User: The starting design is a 66-residue minibinder against the Streptomyces protein RacO. How does it sit?

Target: MSEEITKVGNVSQQRYEQIVSELRQVVEQQTQGQFLIGDRALEIEPMREKGGSHAPAPGDELFTVRDSLFRLAEDIGLAYRTVESARWTASRWPKERRQSGVSFTVHKIFAAIADEGERFELITSPPPGKAKWTPDEANRRTGRQVVKPVSPQEKITAIHALARDEDVAAVVT

Starting design: SVHFYQYFDDFDDAVDWVNRNKDRDRDLRDFYDRFQDAEKAGSYSALEDAYDDFQDWFERNGHRFQ

Model: Binder Phe11 and Tyr44 rest against target Trp88, Tyr5 against target Tyr80, and Tyr51 against target Arg81 and Glu84. Around them, binder aspartates form salt bridges with target arginines. All structures and outcomes here are computed predictions, untested by experiment. Each variant is compared with the template, meaning the best design so far.

User: Binder Phe11 touches target Trp88, as does Tyr44, which also reaches target Lys108 and Ile109. Which way would p.Phe11Lys/p.Tyr44Ser move binding?

Model: Downward, in the prediction. No reliable pose emerges. Losing aromatic packing may be responsible, but the mutations' effects cannot be separated here.

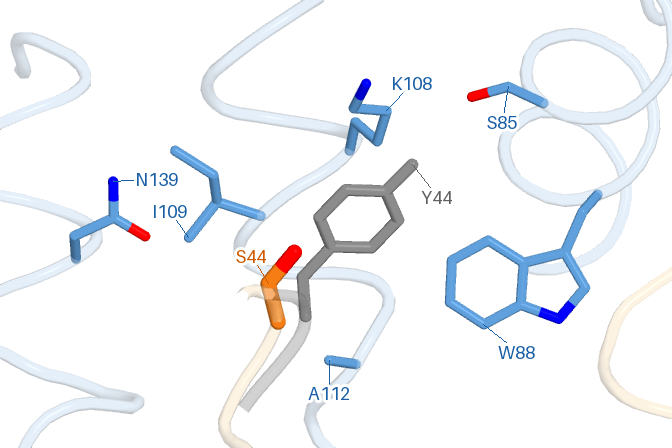
Binder p.Tyr44Ser, with the old side chain gray and the new one orange, near target Trp88, Lys108 and Ile109 in blue. Each close-up shows one of several predicted models, with close polar atoms joined by dashes; a bond that most other predictions lack is treated as absent in the text.

User: Binder Tyr5 meets target Tyr80, and Tyr51 hydrogen-bonds to target Glu84. Is p.Tyr5Lys/p.Tyr51Leu harmful or helpful?

Model: Very harmful, as modelled, with the binder's placement uncertain. Leucine cannot supply that hydrogen bond, and lysine may replace ring packing poorly.

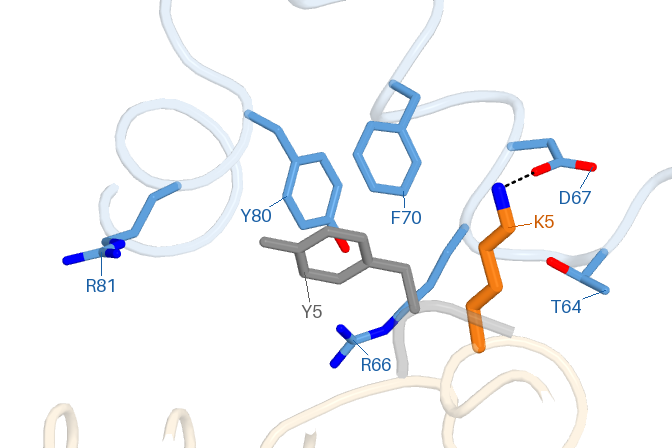
Binder p.Tyr5Lys near target Arg66, Tyr80 and Arg81.

User: Binder Phe8 grazes target Tyr80, and Leu47 grazes target Ala112. Verdict on p.Phe8Met/p.Leu47Ile?

Model: Predicted to be strongly detrimental. There is no dependable pose, and such light contacts do not explain the loss.

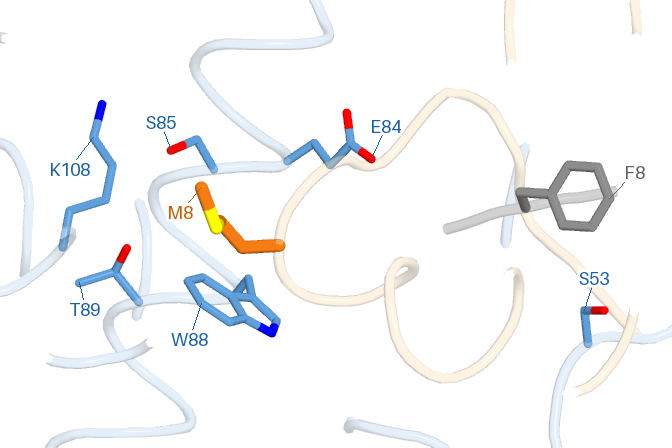
Binder p.Phe8Met, overlaid on the template's pose, with target Glu84, Ser85 and Trp88.

User: Binder Gln6 brushes target Arg66, while Asp9 pairs with target Arg48 near the like-charged Glu45. Where would p.Gln6Asp/p.Asp9Ser take binding?

Model: Sharply downward, as computed, without a clear docking position. Serine gives up the salt bridge, perhaps for little in return, though the new aspartate could also matter.

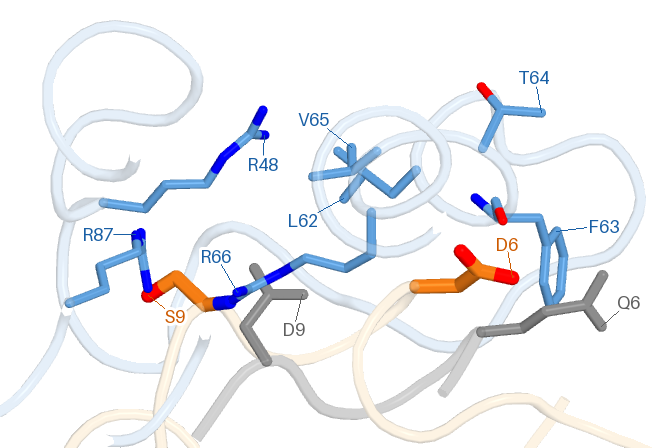
Binder p.Gln6Asp/p.Asp9Ser near target Arg48, Arg66 and Arg87.

User: At those same positions, facing target Arg66 and Arg48, does p.Gln6Glu/p.Asp9Trp hurt or help?

Model: It is predicted to hurt, and the pose is unresolved. An acid at binder position 6 may be unsuitable, or tryptophan too bulky at 9.

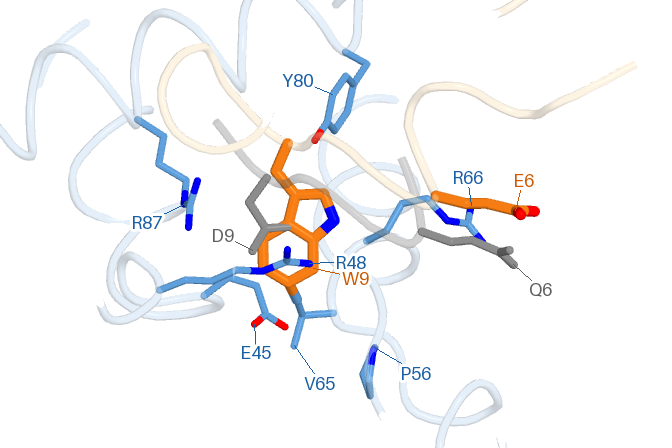
Binder p.Gln6Glu/p.Asp9Trp near target Glu45, Arg48 and Arg66.

User: Binder Asp10 and Asp52 form salt bridges with target Arg87 and Arg81, respectively. Verdict on p.Asp10Ala/p.Asp52Phe?

Model: Highly detrimental, by prediction. No convincing complex appears, plausibly because neither replacement can balance an arginine's charge.

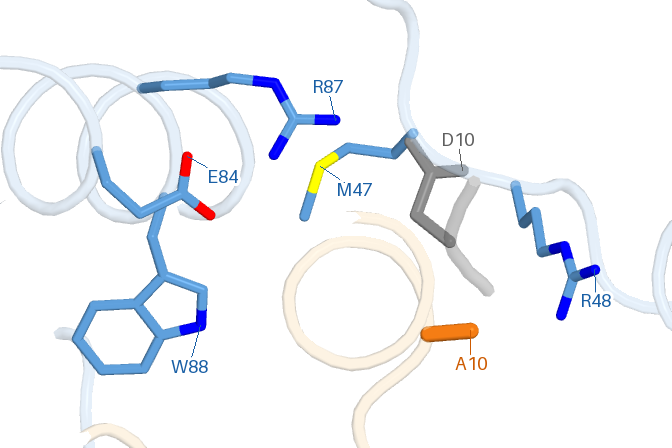
Binder p.Asp10Ala near target Glu84, Arg87 and Trp88.

User: Binder Phe8 skims target Tyr80, and Asp49 pairs with target Arg144. In what direction would p.Phe8Val/p.Asp49Glu move binding?

Model: Far downward, in the model, with no trustworthy placement. The charge is preserved, so glutamate's extra length or the missing phenyl ring may be the cause.

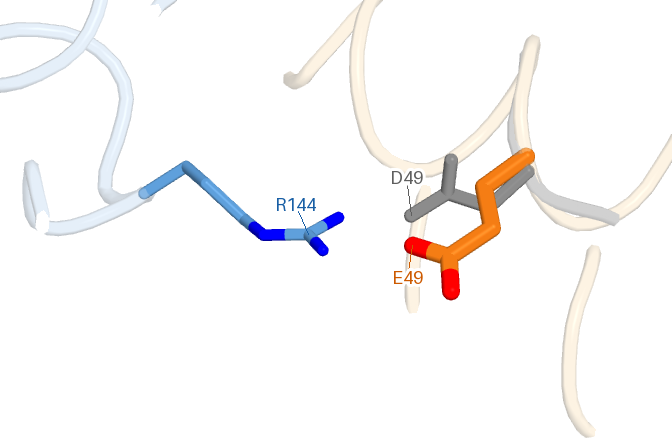
Binder p.Asp49Glu, overlaid on the template's pose, with target Arg144.

User: Is p.Asp49His/p.Tyr51Glu harmful or helpful? The aspartate pairs with target Arg144, and the tyrosine lies against target Arg81 and Glu84.

Model: Very harmful, the prediction suggests. The pose is uncertain, but histidine probably forfeits the salt bridge, and glutamate could repel target Glu84.

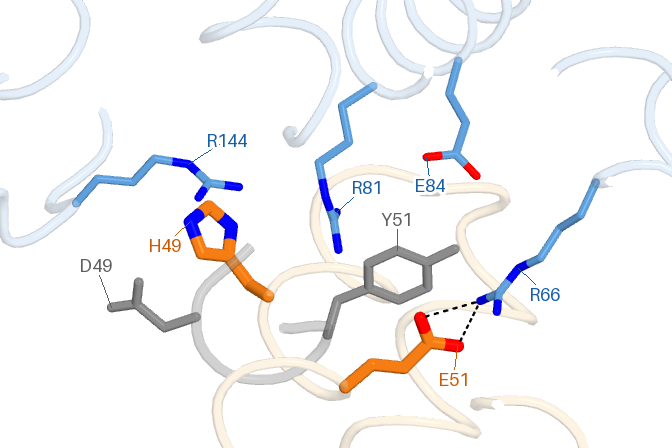
Binder p.Asp49His/p.Tyr51Glu near target Arg81, Glu84 and Arg144.

User: Binder Gln6 just reaches target Arg66, and Tyr51 hydrogen-bonds to target Glu84. Verdict on p.Gln6Asp/p.Tyr51Phe?

Model: Strongly detrimental, as computed, with no settled arrangement. Losing the tyrosine hydroxyl may matter, but p.Gln6Asp also appears in another poor variant.

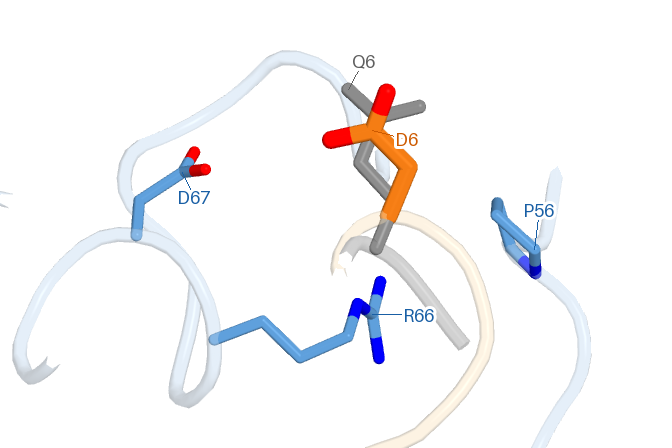
Binder p.Gln6Asp, overlaid on the template's pose, with target Pro56, Arg66 and Asp67.

User: Binder Ser43 lightly touches target Ala112, Thr142 and Arg144, and Asp49 pairs with that arginine. Which way would p.Ser43Gln/p.Asp49Trp send binding?

Model: Steeply downward, by prediction. The binder cannot be placed reliably, and added bulk or the lost charge could be why.

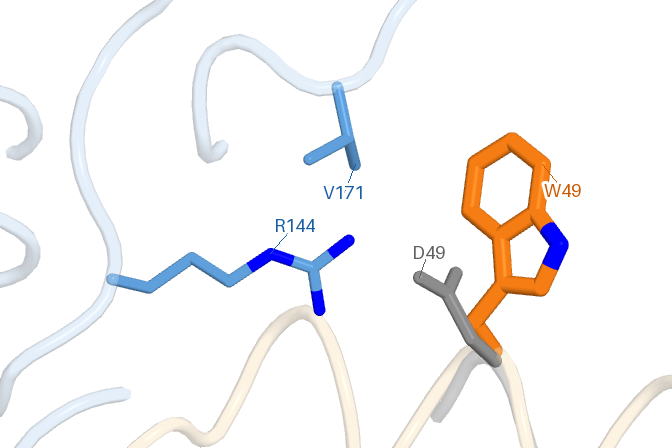
Binder p.Asp49Trp, overlaid on the template's pose, with target Arg144 and Val171.

User: Binder Phe11 rests on target Trp88, while binder Asp37 has no lasting target contact. Is p.Phe11Lys/p.Asp37Arg harmful or helpful?

Model: Helpful, as modelled, so this becomes the template. Lys11 still lies against target Trp88, as lysine's long hydrocarbon stem allows. The pose shifts: binder Phe8 meets target Gly52, Asp10 meets target Glu84, and Asp12 hydrogen-bonds to target Trp88. Neither mutation can take sole credit, but lysine's acceptance here suggests that p.Tyr44Ser is the first variant's problem.

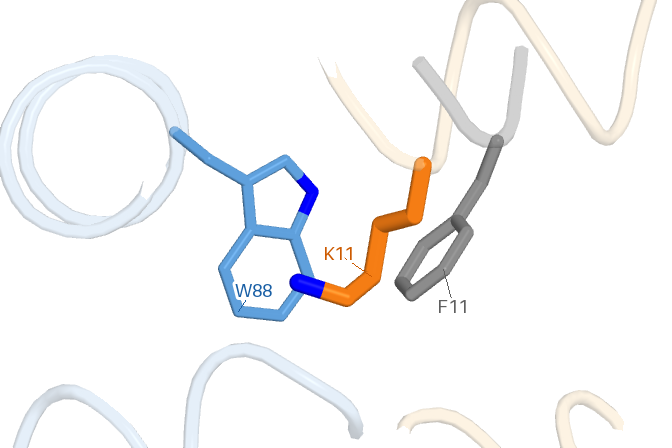
Binder p.Phe11Lys beside target Trp88.

User: Binder His3 has no consistent target partner, and Ala41 brushes target Thr142 and Gln145. Verdict on p.His3Pro/p.Ala41Ser?

Model: Predicted to be very detrimental, leaving the pose undefined. The contacts explain little, though proline could disrupt the binder's first helix.

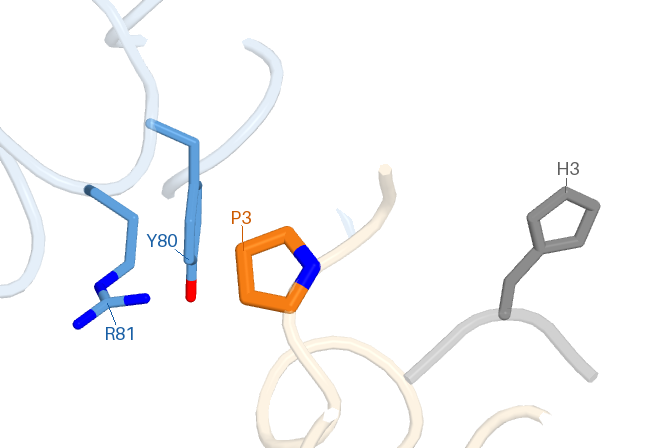
Binder p.His3Pro, overlaid on the template's pose, with target Tyr80 and Arg81.

User: Binder Tyr5 touches target Tyr80. Binder Arg20 lies against the like-charged target Lys50 and hydrogen-bonds to target Gly51's backbone. Where would p.Tyr5Arg/p.Arg20Gln move binding?

Model: Far downward, as computed. Arg5 still touches target Tyr80, but Gln20 has no stable partner, and binder Phe8 leaves target Gly52. Those losses, or the missing ring, may outweigh any relief from repulsion.

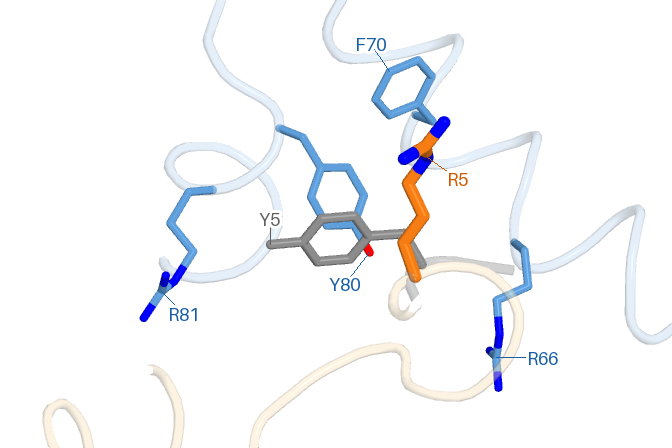
Binder p.Tyr5Arg near target Phe70, Tyr80 and Arg81.

User: Binder Lys40 makes no regular target contact, while Tyr51 sits against target Arg81 and Glu84. Does p.Lys40Leu/p.Tyr51Lys hurt or help?

Model: It hurts greatly in the model, and no credible pose results. Lysine at 51 removes the ring and may be repelled by target Arg81.

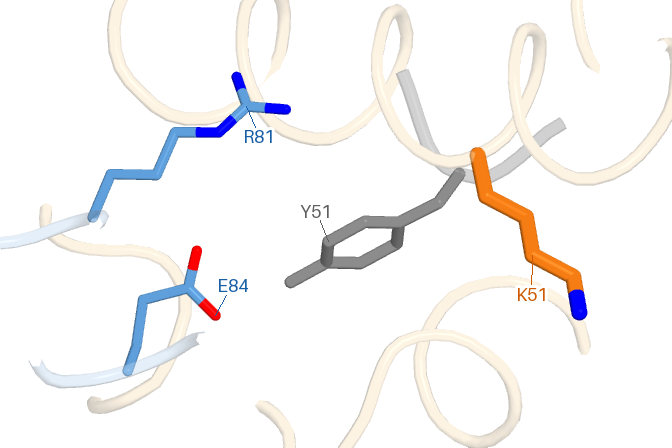
Binder p.Tyr51Lys near target Arg81 and Glu84.

User: Binder Asp9 now pairs with target Arg48, Arg66 and Arg87, touches target Leu69 and remains near target Glu45. Its backbone hydrogen-bonds to target Tyr80. Binder Trp57 has no persistent target contact. Verdict on p.Asp9Leu/p.Trp57Tyr?

Model: Beneficial, by prediction, and both mutations join the template. Leu9 keeps the backbone bond and nestles against target Glu45 and Val65. In the shifted pose, binder Gln6 bonds backbone to backbone with target Val65, and binder Trp17 and Phe65 reach target Leu62. Binder Phe8, Asp10 and Asp13 lose their packing against target Gly52, Trp88 and Gly51, respectively.

Serine and tryptophan also remove the charge near target Glu45, so leucine's moderate, nonpolar bulk may be what suits this spot. However, each comes with a different second mutation, and Tyr57 may contribute.

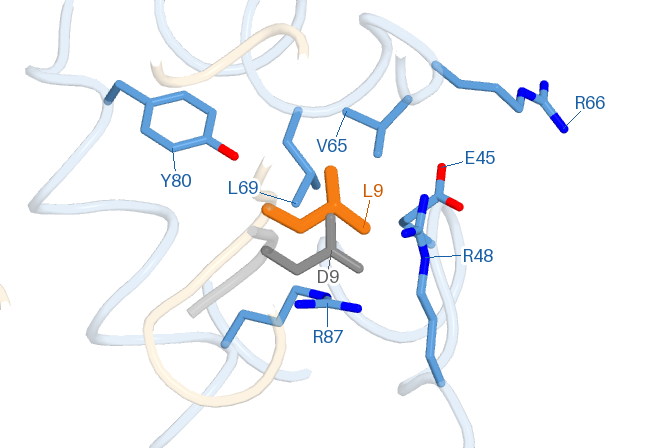
Binder p.Asp9Leu near target Glu45, Val65 and Tyr80.

User: Binder Asn21 grazes target Asp60, and Tyr44 lies against target Trp88, Lys108, Ile109 and Ala112. Which way would p.Asn21Arg/p.Tyr44Val move binding?

Model: Sharply downward, as modelled, with the placement in doubt. Valine is probably too short to cover that patch, as is the earlier serine.

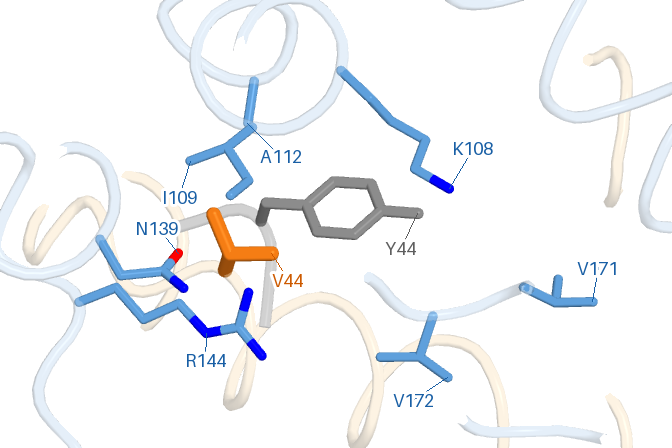
Binder p.Tyr44Val, overlaid on the template's pose, with target Lys108, Ile109 and Ala112.

User: Binder Tyr5 meets target Tyr80, while Asp10 touches target Glu84 and pairs with target Arg87. Is p.Tyr5Gly/p.Asp10Gln harmful or helpful?

Model: Very harmful, the prediction indicates, with no reliable complex. Glycine removes the ring and may loosen the helix, while neutral glutamine cannot form the salt bridge.

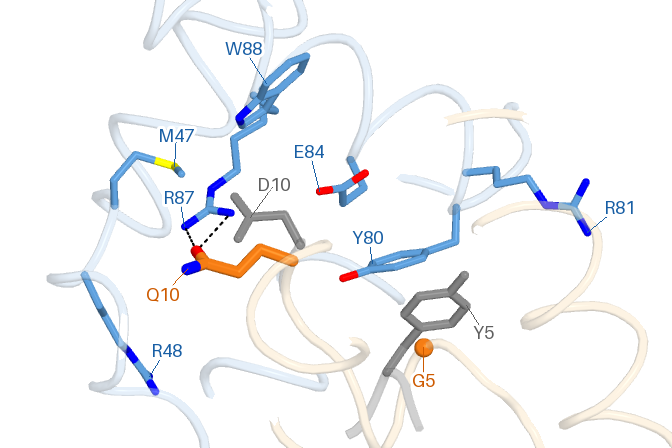
Binder p.Tyr5Gly/p.Asp10Gln near target Tyr80, Glu84 and Arg87.

User: Which design comes out best?

Model: The one carrying p.Asp9Leu/p.Phe11Lys/p.Asp37Arg/p.Trp57Tyr. It is predicted to be far better than the start, with a confidently modelled interface.

Best design: SVHFYQYFLDKDDAVDWVNRNKDRDRDLRDFYDRFQRAEKAGSYSALEDAYDDFQDYFERNGHRFQ

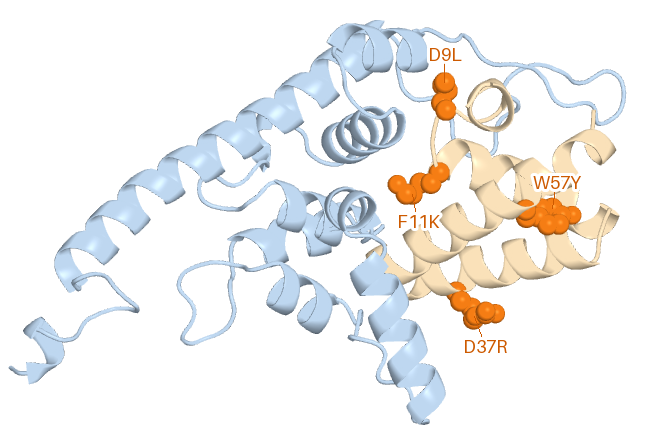
The whole complex, with RacO pale blue, the binder pale orange and side chains that differ from the start as orange spheres.

User: What does this target want from a binder?

Model: The predictions favor tyrosine at binder position 5 against target Tyr80, at 44 across target Trp88, Lys108, Ile109 and Ala112, and at 51 against target Arg81 and Glu84. They also favor acids facing arginines: binder Asp10 with target Arg87, Asp13 with target Arg48, and Glu48 and Asp52 with target Arg81.

The preferred design puts leucine at 9 beside target Val65 and lysine at 11 along target Trp88, while binder aromatics Tyr7, Trp17, Phe58 and Phe65 gather around target Leu62.

Because the mutations come in pairs, individual preferences remain inferences. The predictions argue against replacing the tyrosines at 5, 44 and 51, Phe8, or the aspartates at 10, 49 and 52, and against putting an acid at 6 or proline in the binder's first helix.